Improving a minibinder against NusA, one mutant at a time

The target is a transcription factor NusA N-terminal domain-containing protein from an Actinomycetota bacterium, possibly just one domain of it.

Target sequence: MKLGSDIKQAIESLALDKGVDVDSMYEALVSAFRSAYMRIPGAAEEARVTLDPDSGEITVYAQELDVDGNVIKEWEPDISDSDLEE

Starting binder: MSKEELESIIIALIKIMSNPEGHKEKIELLADAIIDFVEEELEKDDNEFLKWLKEAAESVKSIDSPKKQVALLIVVAAALLKYMEEKEKKQ

Modelled complex:
């Protein structure tokens, strides 16, 4: 998903006006996406979310872990309009 | 209004990110929901951070690009979720 420069501009605008650290805003964004994904019915046991600070691309990766906590499988889940629940 | 409802708004925004142009009406509905959320929180705790988030959310309707609208709403919603989480820790 490519909202890159638009997200970067939005974060910089909010950070500049309030003196909030840009890295803290990126961390908030990653955390919010992970929390929201984990609420979707059928969500994987774990997930990681990446935000590329240069491109602003946000990607959700669903993860399957073994008993020791190692990632054994990782994929991009299909989060589409057909799966949207309110 | 609850943190869980805010998370649902974020899920909707994530799904719209793939085709913002096709969801212009939904973008505006989500902006209104975020504005209502912030206004409700301002009644409980009048602070400058919430006022600024409200102004940011209200400005979405003046933006001419659905991609930029979604980007700003996602950032505002994430900041609100962080605010709610920190508020819970103080109680």
């Amino acid at each position: 998903m490519k909202l890159g420069s638009d997200i970067k501009q939005a974060i910089e605008s909010l950070a500049l006006d309030k003196g909030v650290d840009v890295d803290s805003m990126y961390e908030a964004l990653v955390s919010a996406f992970r929390s929201a994904y984990m609420r979707i019915p059928g969500a994987a046991e774990e997930a990681r979310v990446t935000l590329d600070p240069d491109s602003g691309e946000i990607t959700v990766y669903a993860q399957e872990l073994d008993v020791d906590g190692n990632v054994i499988k990782e994929w991009e889940p299909d989060i589409s309009d057909s799966d949207l629940e309110e | 209004m609850s943190k869980e409802e805010l998370e649902s708004i974020i899920i909707a925004l994530i799904k719209i990110m793939s085709n913002p142009e096709g969801h212009k009406e939904k973008i505006e509905l989500l902006a209104d929901a975020i504005i209502d959320f912030v206004e409700e929180e301002l009644e409980k705790d009048d602070n400058e951070f919430l006022k600024w988030l409200k102004e940011a959310a209200e400005s979405v309707k003046s933006i001419d690009s659905p991609k930029k609208q979604v980007a700003l709403l996602i950032v505002v919603a994430a900041a609100l979720l962080k605010y709610m989480e920190e508020k819970e820790k103080k109680q």

All structures and effects on binding here are computed rather than measured, reflecting how a structure prediction model judges the interface.

Q: What do Gly22Arg and Lys67Arg do to the starting binder?

A: Predicted affinity rises, making this mutant the incumbent, the design that further substitutions build on. Arg67 gives up the lysine's hydrogen bond to the backbone of target Lys2, but packs against target Asp6 as well as Leu3. Arg22 grazes target Asp81, and binder Lys15 gains a salt bridge to target Asp83. Both arginines plausibly suit their acidic surroundings, though their contributions cannot be separated.

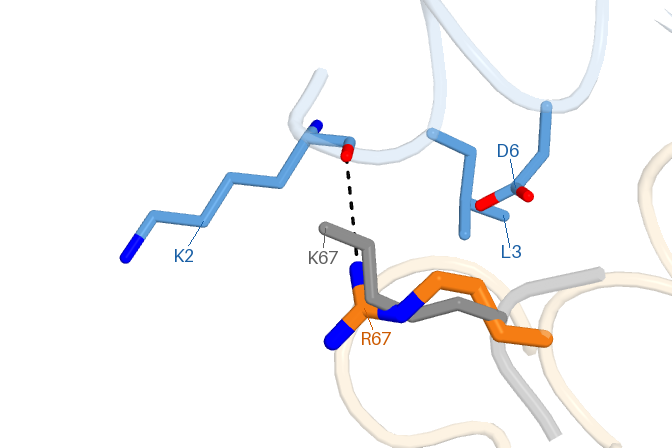
Lys67Arg, with the old side chain gray, the new one orange, and target Lys2, Leu3 and Asp6 blue. In every panel, a dashed line is a polar contact in that particular model; the description keeps to bonds found in a majority of the models.

Q: How does Arg67His with Ala71Tyr fare?

A: The predicted effect is strongly negative, and the incumbent stays. The mutant has no reliable binding arrangement. Ala71 normally sits against target Asp6 and Ile7, where a tyrosine ring may not fit, although losing Arg67 could also matter.

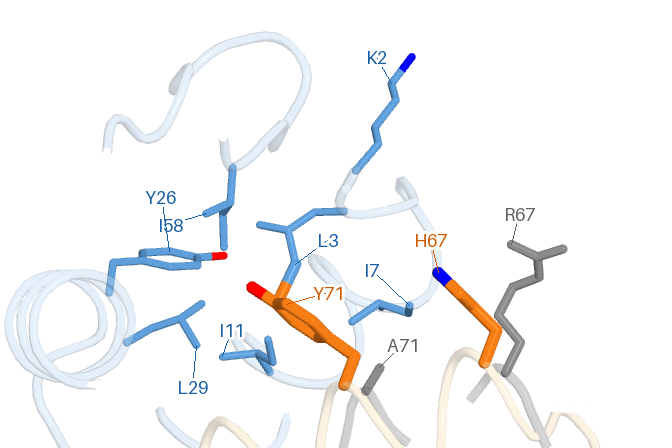
Ala71Tyr and Arg67His, with target residues including Leu3, Ile7 and Ile11.

Q: What about Glu7Arg with Ala79Gly?

A: The pair comes out behind in the prediction and is dropped. Arg7 hydrogen bonds to target Ser35, but replaces a salt bridge to target Arg39 with neighbouring positive charges. Gly79 loses most of the alanine's contact with target Met25 and may loosen its helix. Either could be responsible.

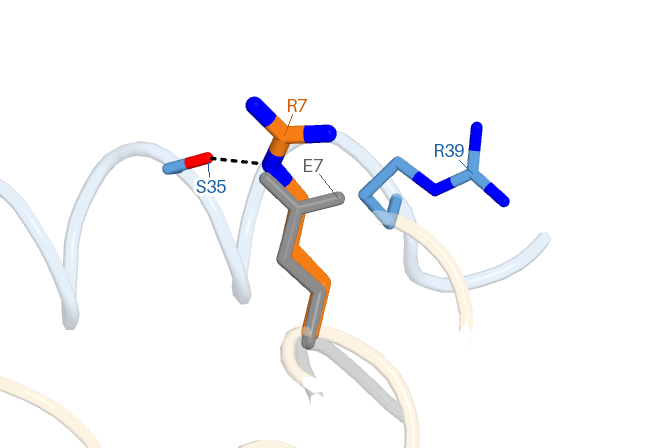
Glu7Arg beside target Ser35 and Arg39.

Q: What follows from Ser18Asn alone?

A: It is predicted to be advantageous and is kept. The serine hydrogen bonds to target Asp81, whereas the asparagine only brushes target Met1, Lys2 and Ile79, so local contacts do not explain the gain. It may be indirect, since binder Arg67 now forms a salt bridge with target Asp6.

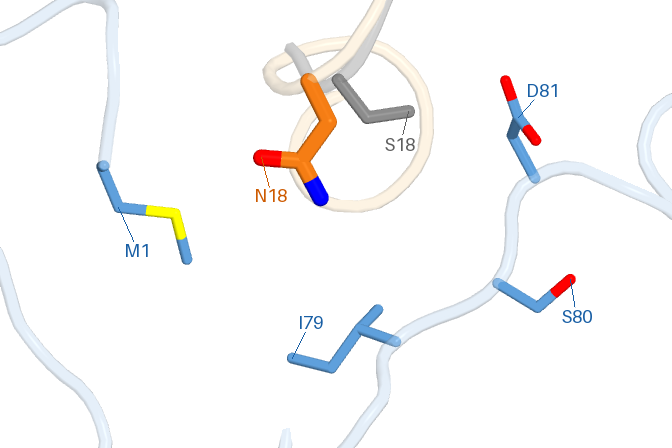
Ser18Asn with target Met1, Ile79, Ser80 and Asp81.

Q: How do Ile11Met, His23Arg and Ala78Glu fare together?

A: Predicted affinity falls sharply, and all are discarded. The model cannot place this binder with confidence. In the incumbent, Ile11 rests on target Ala36, Arg39 and Ile40, His23 hydrogen bonds to target Asp81, and Ala78 meets target Leu29. Pressing a charged glutamate against that leucine is one plausible cause.

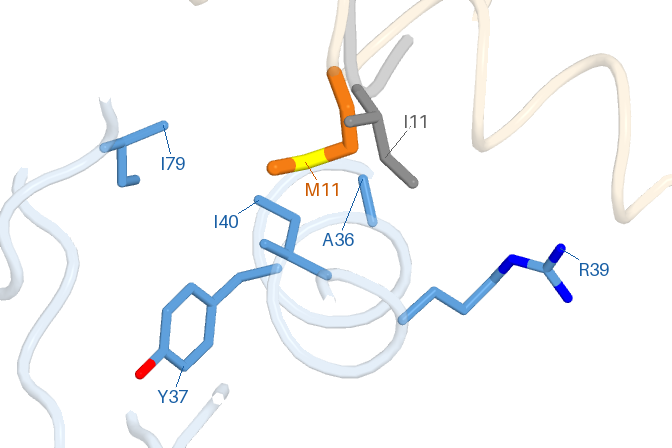
Ile11Met laid onto the incumbent's pose, near target Ala36, Arg39 and Ile40.

Q: What does Ala71Pro do?

A: It is predicted to be severely damaging, so Ala71 stays. No dependable complex emerges. Proline lacks the backbone hydrogen that a helix needs for bonding, and probably distorts the fourth helix where it meets target Asp6 and Ile7. Like the tyrosine mutant, this suggests a site suited to a small, helix-friendly residue.

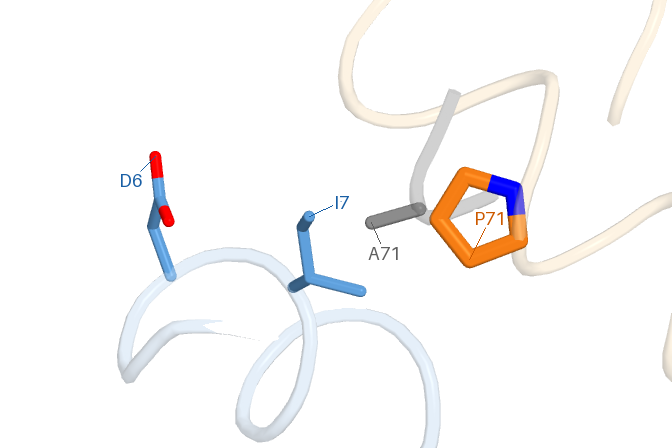
Ala71Pro beside target Asp6 and Ile7.

Q: What happens with Ser8Asp and Ile11Ala?

A: The predicted effect is positive, and both join the incumbent. Ser8 hardly reaches target Arg39, but negatively charged Asp8 forms a salt bridge with it. Ala11 lets go of that arginine while still touching target Ala36 and Ile40. The smaller side chain may make room for the charge pair, though neither substitution is tested alone.

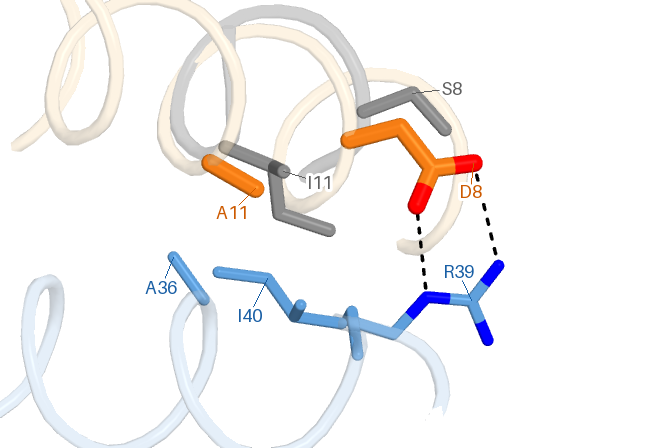
Ile11Ala and Ser8Asp with target Ala36, Arg39 and Ile40.

Q: And Lys82Gln?

A: It is predicted to be tolerated, without benefit, so Lys82 remains. Glutamine loses the hydrogen bond to target Ser24 but still lies against target Ala28, suggesting that the bond and the charge contribute little.

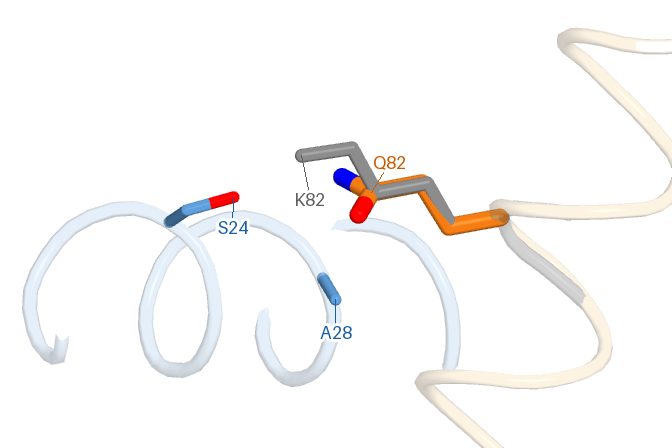
Lys82Gln with target Ser24 and Ala28.

Q: What comes of Ile74Phe with Ala79Leu?

A: Predicted affinity is essentially unchanged, and the incumbent stands. Phe74 keeps the contact with target Phe33 and also reaches target Ile7, Leu29 and Ile58, while Leu79 settles against target Met25. More hydrophobic contact does not automatically improve a prediction.

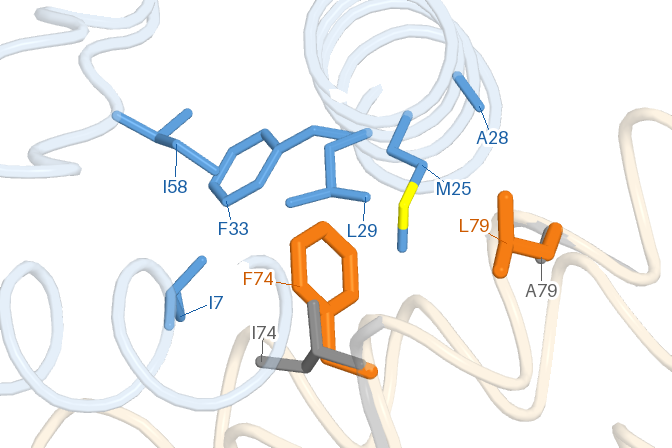
Ile74Phe and Ala79Leu among target Ile7, Met25, Leu29, Phe33 and Ile58.

Q: How does Pro20Leu with Glu85Arg compare?

A: It comes out far behind in the prediction and is set aside. Arg85 gains hydrogen bonds to target Ser31 and Ser35, but Leu20 loses the proline's light touch on target Leu3. Elsewhere, binder Lys68 loses a salt bridge to target Asp6, and binder Ile16 leaves target Leu84. Removing proline from the start of the second helix may shift the binder, although Arg85 could share the blame.

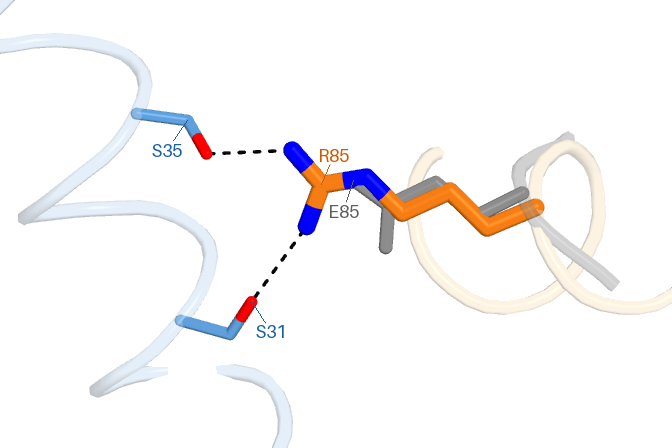
Glu85Arg with target Ser31 and Ser35.

Q: What is the effect of Lys15Asn?

A: Predicted affinity falls steeply, and lysine is retained. Lys15 lies along target Ile40, Ser80, Asp81 and Leu84 and pairs with target Asp83. The short, neutral asparagine touches only target Ser82, apparently lacking both the reach and the charge for this site.

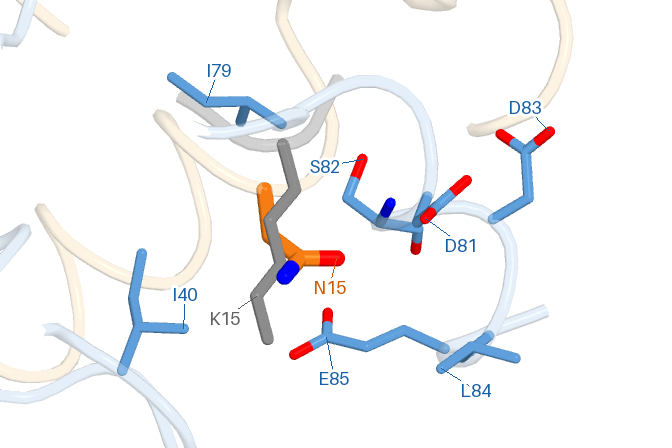
Lys15Asn with target residues including Ile40, Ser82, Asp83 and Leu84.

Q: What do Ser59Arg, Leu72Thr and Ala79Leu do together?

A: The mutant comes out ahead in the prediction and becomes the incumbent. Arg59 forms a salt bridge to target Asp17, where serine has no lasting contact. Thr72 trades packing on target Leu14 for a glancing contact with target Ala10, and Leu79 again meets target Met25. The salt bridge is an appealing explanation, since Leu79 also appears in an earlier neutral mutant, but it is not isolated.

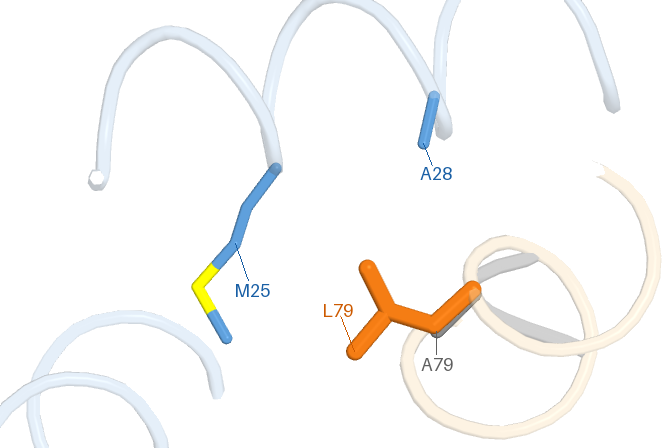
Ala79Leu with target Met25 and Ala28.

Q: How does Lys15Ile fare?

A: The predicted effect is negative, so Lys15 stays. Isoleucine preserves packing on target Ile40, Asp81 and Leu84 but cannot form the salt bridge to target Asp83. The milder setback than with asparagine suggests that lysine's hydrocarbon stem and charged tip both count.

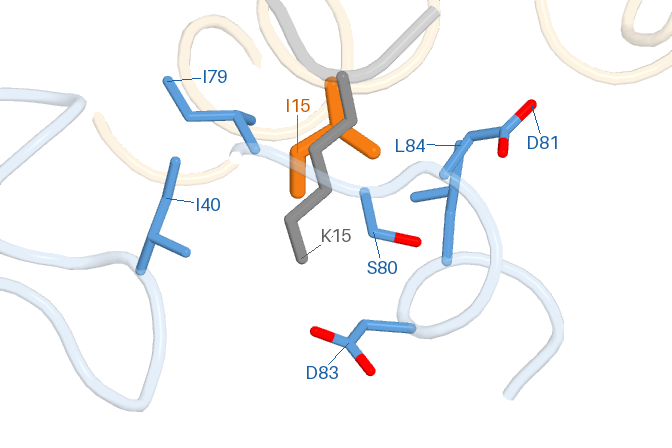
Lys15Ile with target residues including Ile40, Ile79, Asp83 and Leu84.

Q: What about Asp8Asn, Arg67Phe and Ile74Val?

A: The combination is predicted to be damaging and is not kept. Asn8 reduces the salt bridge with target Arg39 to a hydrogen bond, and Phe67 holds target Leu3 but loses target Asp6. Val74 touches target Ile7 and Leu29 in addition to Phe33. The lost charge pairs are likely culprits, even though binder Glu7 regains its bridge to target Arg39.

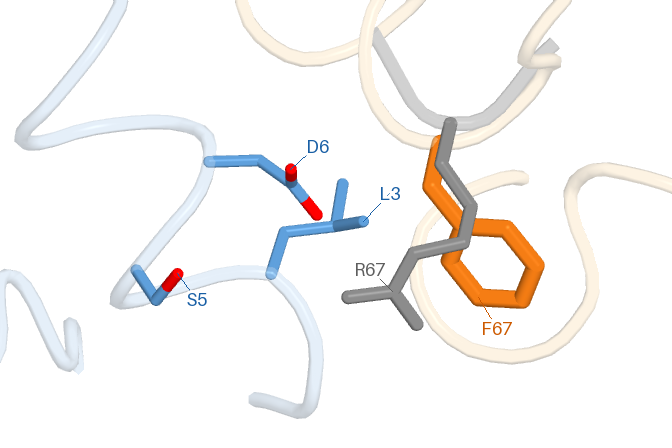
Arg67Phe with target Leu3, Ser5 and Asp6.

Q: Where do Glu7Lys, His23Asp and Val76Gln lead?

A: Predicted affinity falls a long way, and the incumbent holds. Asp23 loses the histidine's contacts with target Asp81 and Leu84, while Lys7 stays beside target Ser35 and Arg39. Gln76 leans on target Leu14, and the binder's first helix sheds hydrophobic contacts. Positions 7 and 23 now both carry the same charge as a former partner, so repulsion may contribute.

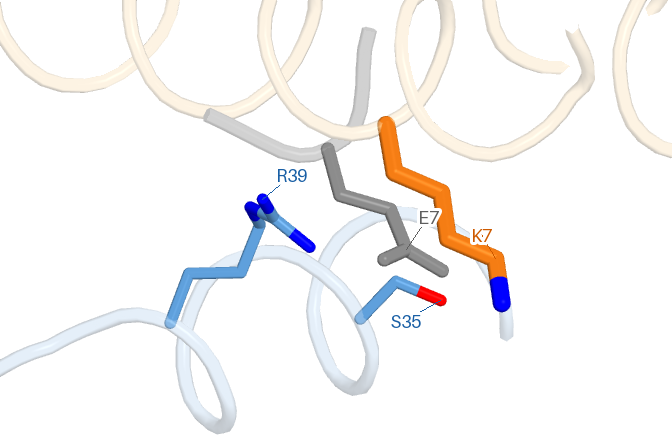
Glu7Lys beside target Ser35 and Arg39.

Q: What results from Asn19Tyr, Lys26Tyr and Trp52Tyr?

A: The mutant comes out behind in the prediction and is dropped. Tyr19 loses the hydrogen bond to target Asp81, while Tyr26 gains packing on target Leu84. Tyr52 still engages target Leu14 and Asp17 but misses target Lys18 and Val20, which the larger tryptophan covers. Binder Arg59 also loses its salt bridge. Together, these losses may outweigh the new contacts.

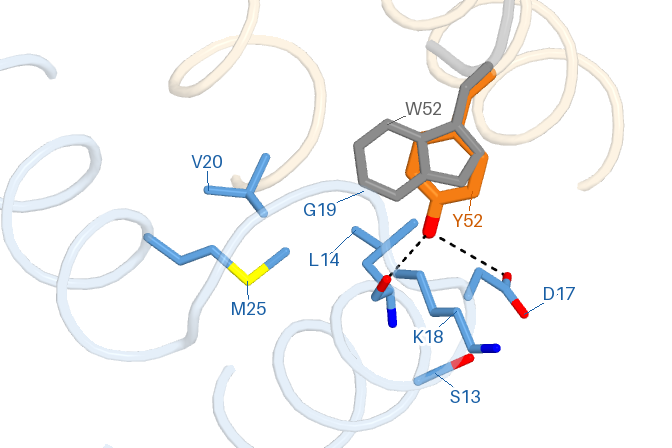
Trp52Tyr with target residues including Leu14, Asp17, Lys18 and Val20.

The best design carries Ser8Asp, Ile11Ala, Ser18Asn, Gly22Arg, Ser59Arg, Lys67Arg, Leu72Thr and Ala79Leu. It comes out far ahead of the start in the prediction, with a confidently modelled interface.

Final binder: MSKEELEDIIAALIKIMNNPERHKEKIELLADAIIDFVEEELEKDDNEFLKWLKEAAERVKSIDSPRKQVATLIVVAALLLKYMEEKEKKQ

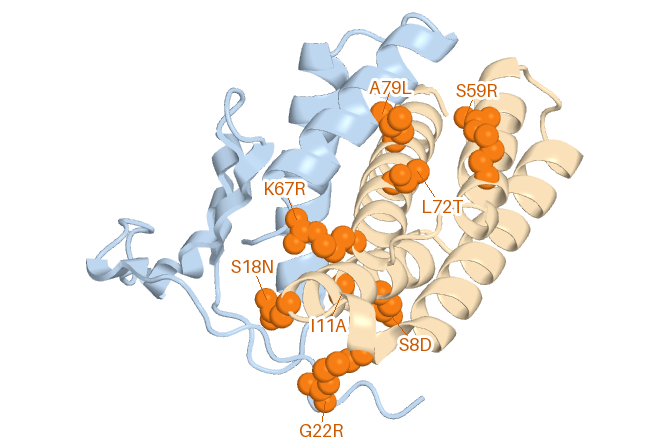
The final complex, with the target pale blue, the binder pale orange and side chains that differ from the start as orange spheres.

The predictions favor a hydrophobic binder face bordered by complementary charges. Binder Ile14, Met17 and Ile74 gather around target Phe33, binder Val75 and Ala78 cover target Leu29, and binder Trp52 spans target Leu14 to Val20. Around them, the preferred design sets acidic residues at 7 and 8 near target Arg39, and arginines at 22, 59 and 67 against target Asp81, Asp17 and Asp6, respectively. Most of that evidence comes from combined substitutions.

Single substitutions most clearly support a long, positive side chain at 15, asparagine over serine at 18, and alanine over proline at 71, while position 82 accepts lysine or glutamine. The combined mutants more tentatively advise against bulk at 71, charge at 78, like charges facing each other, and replacing binder Pro20, His23 or Trp52.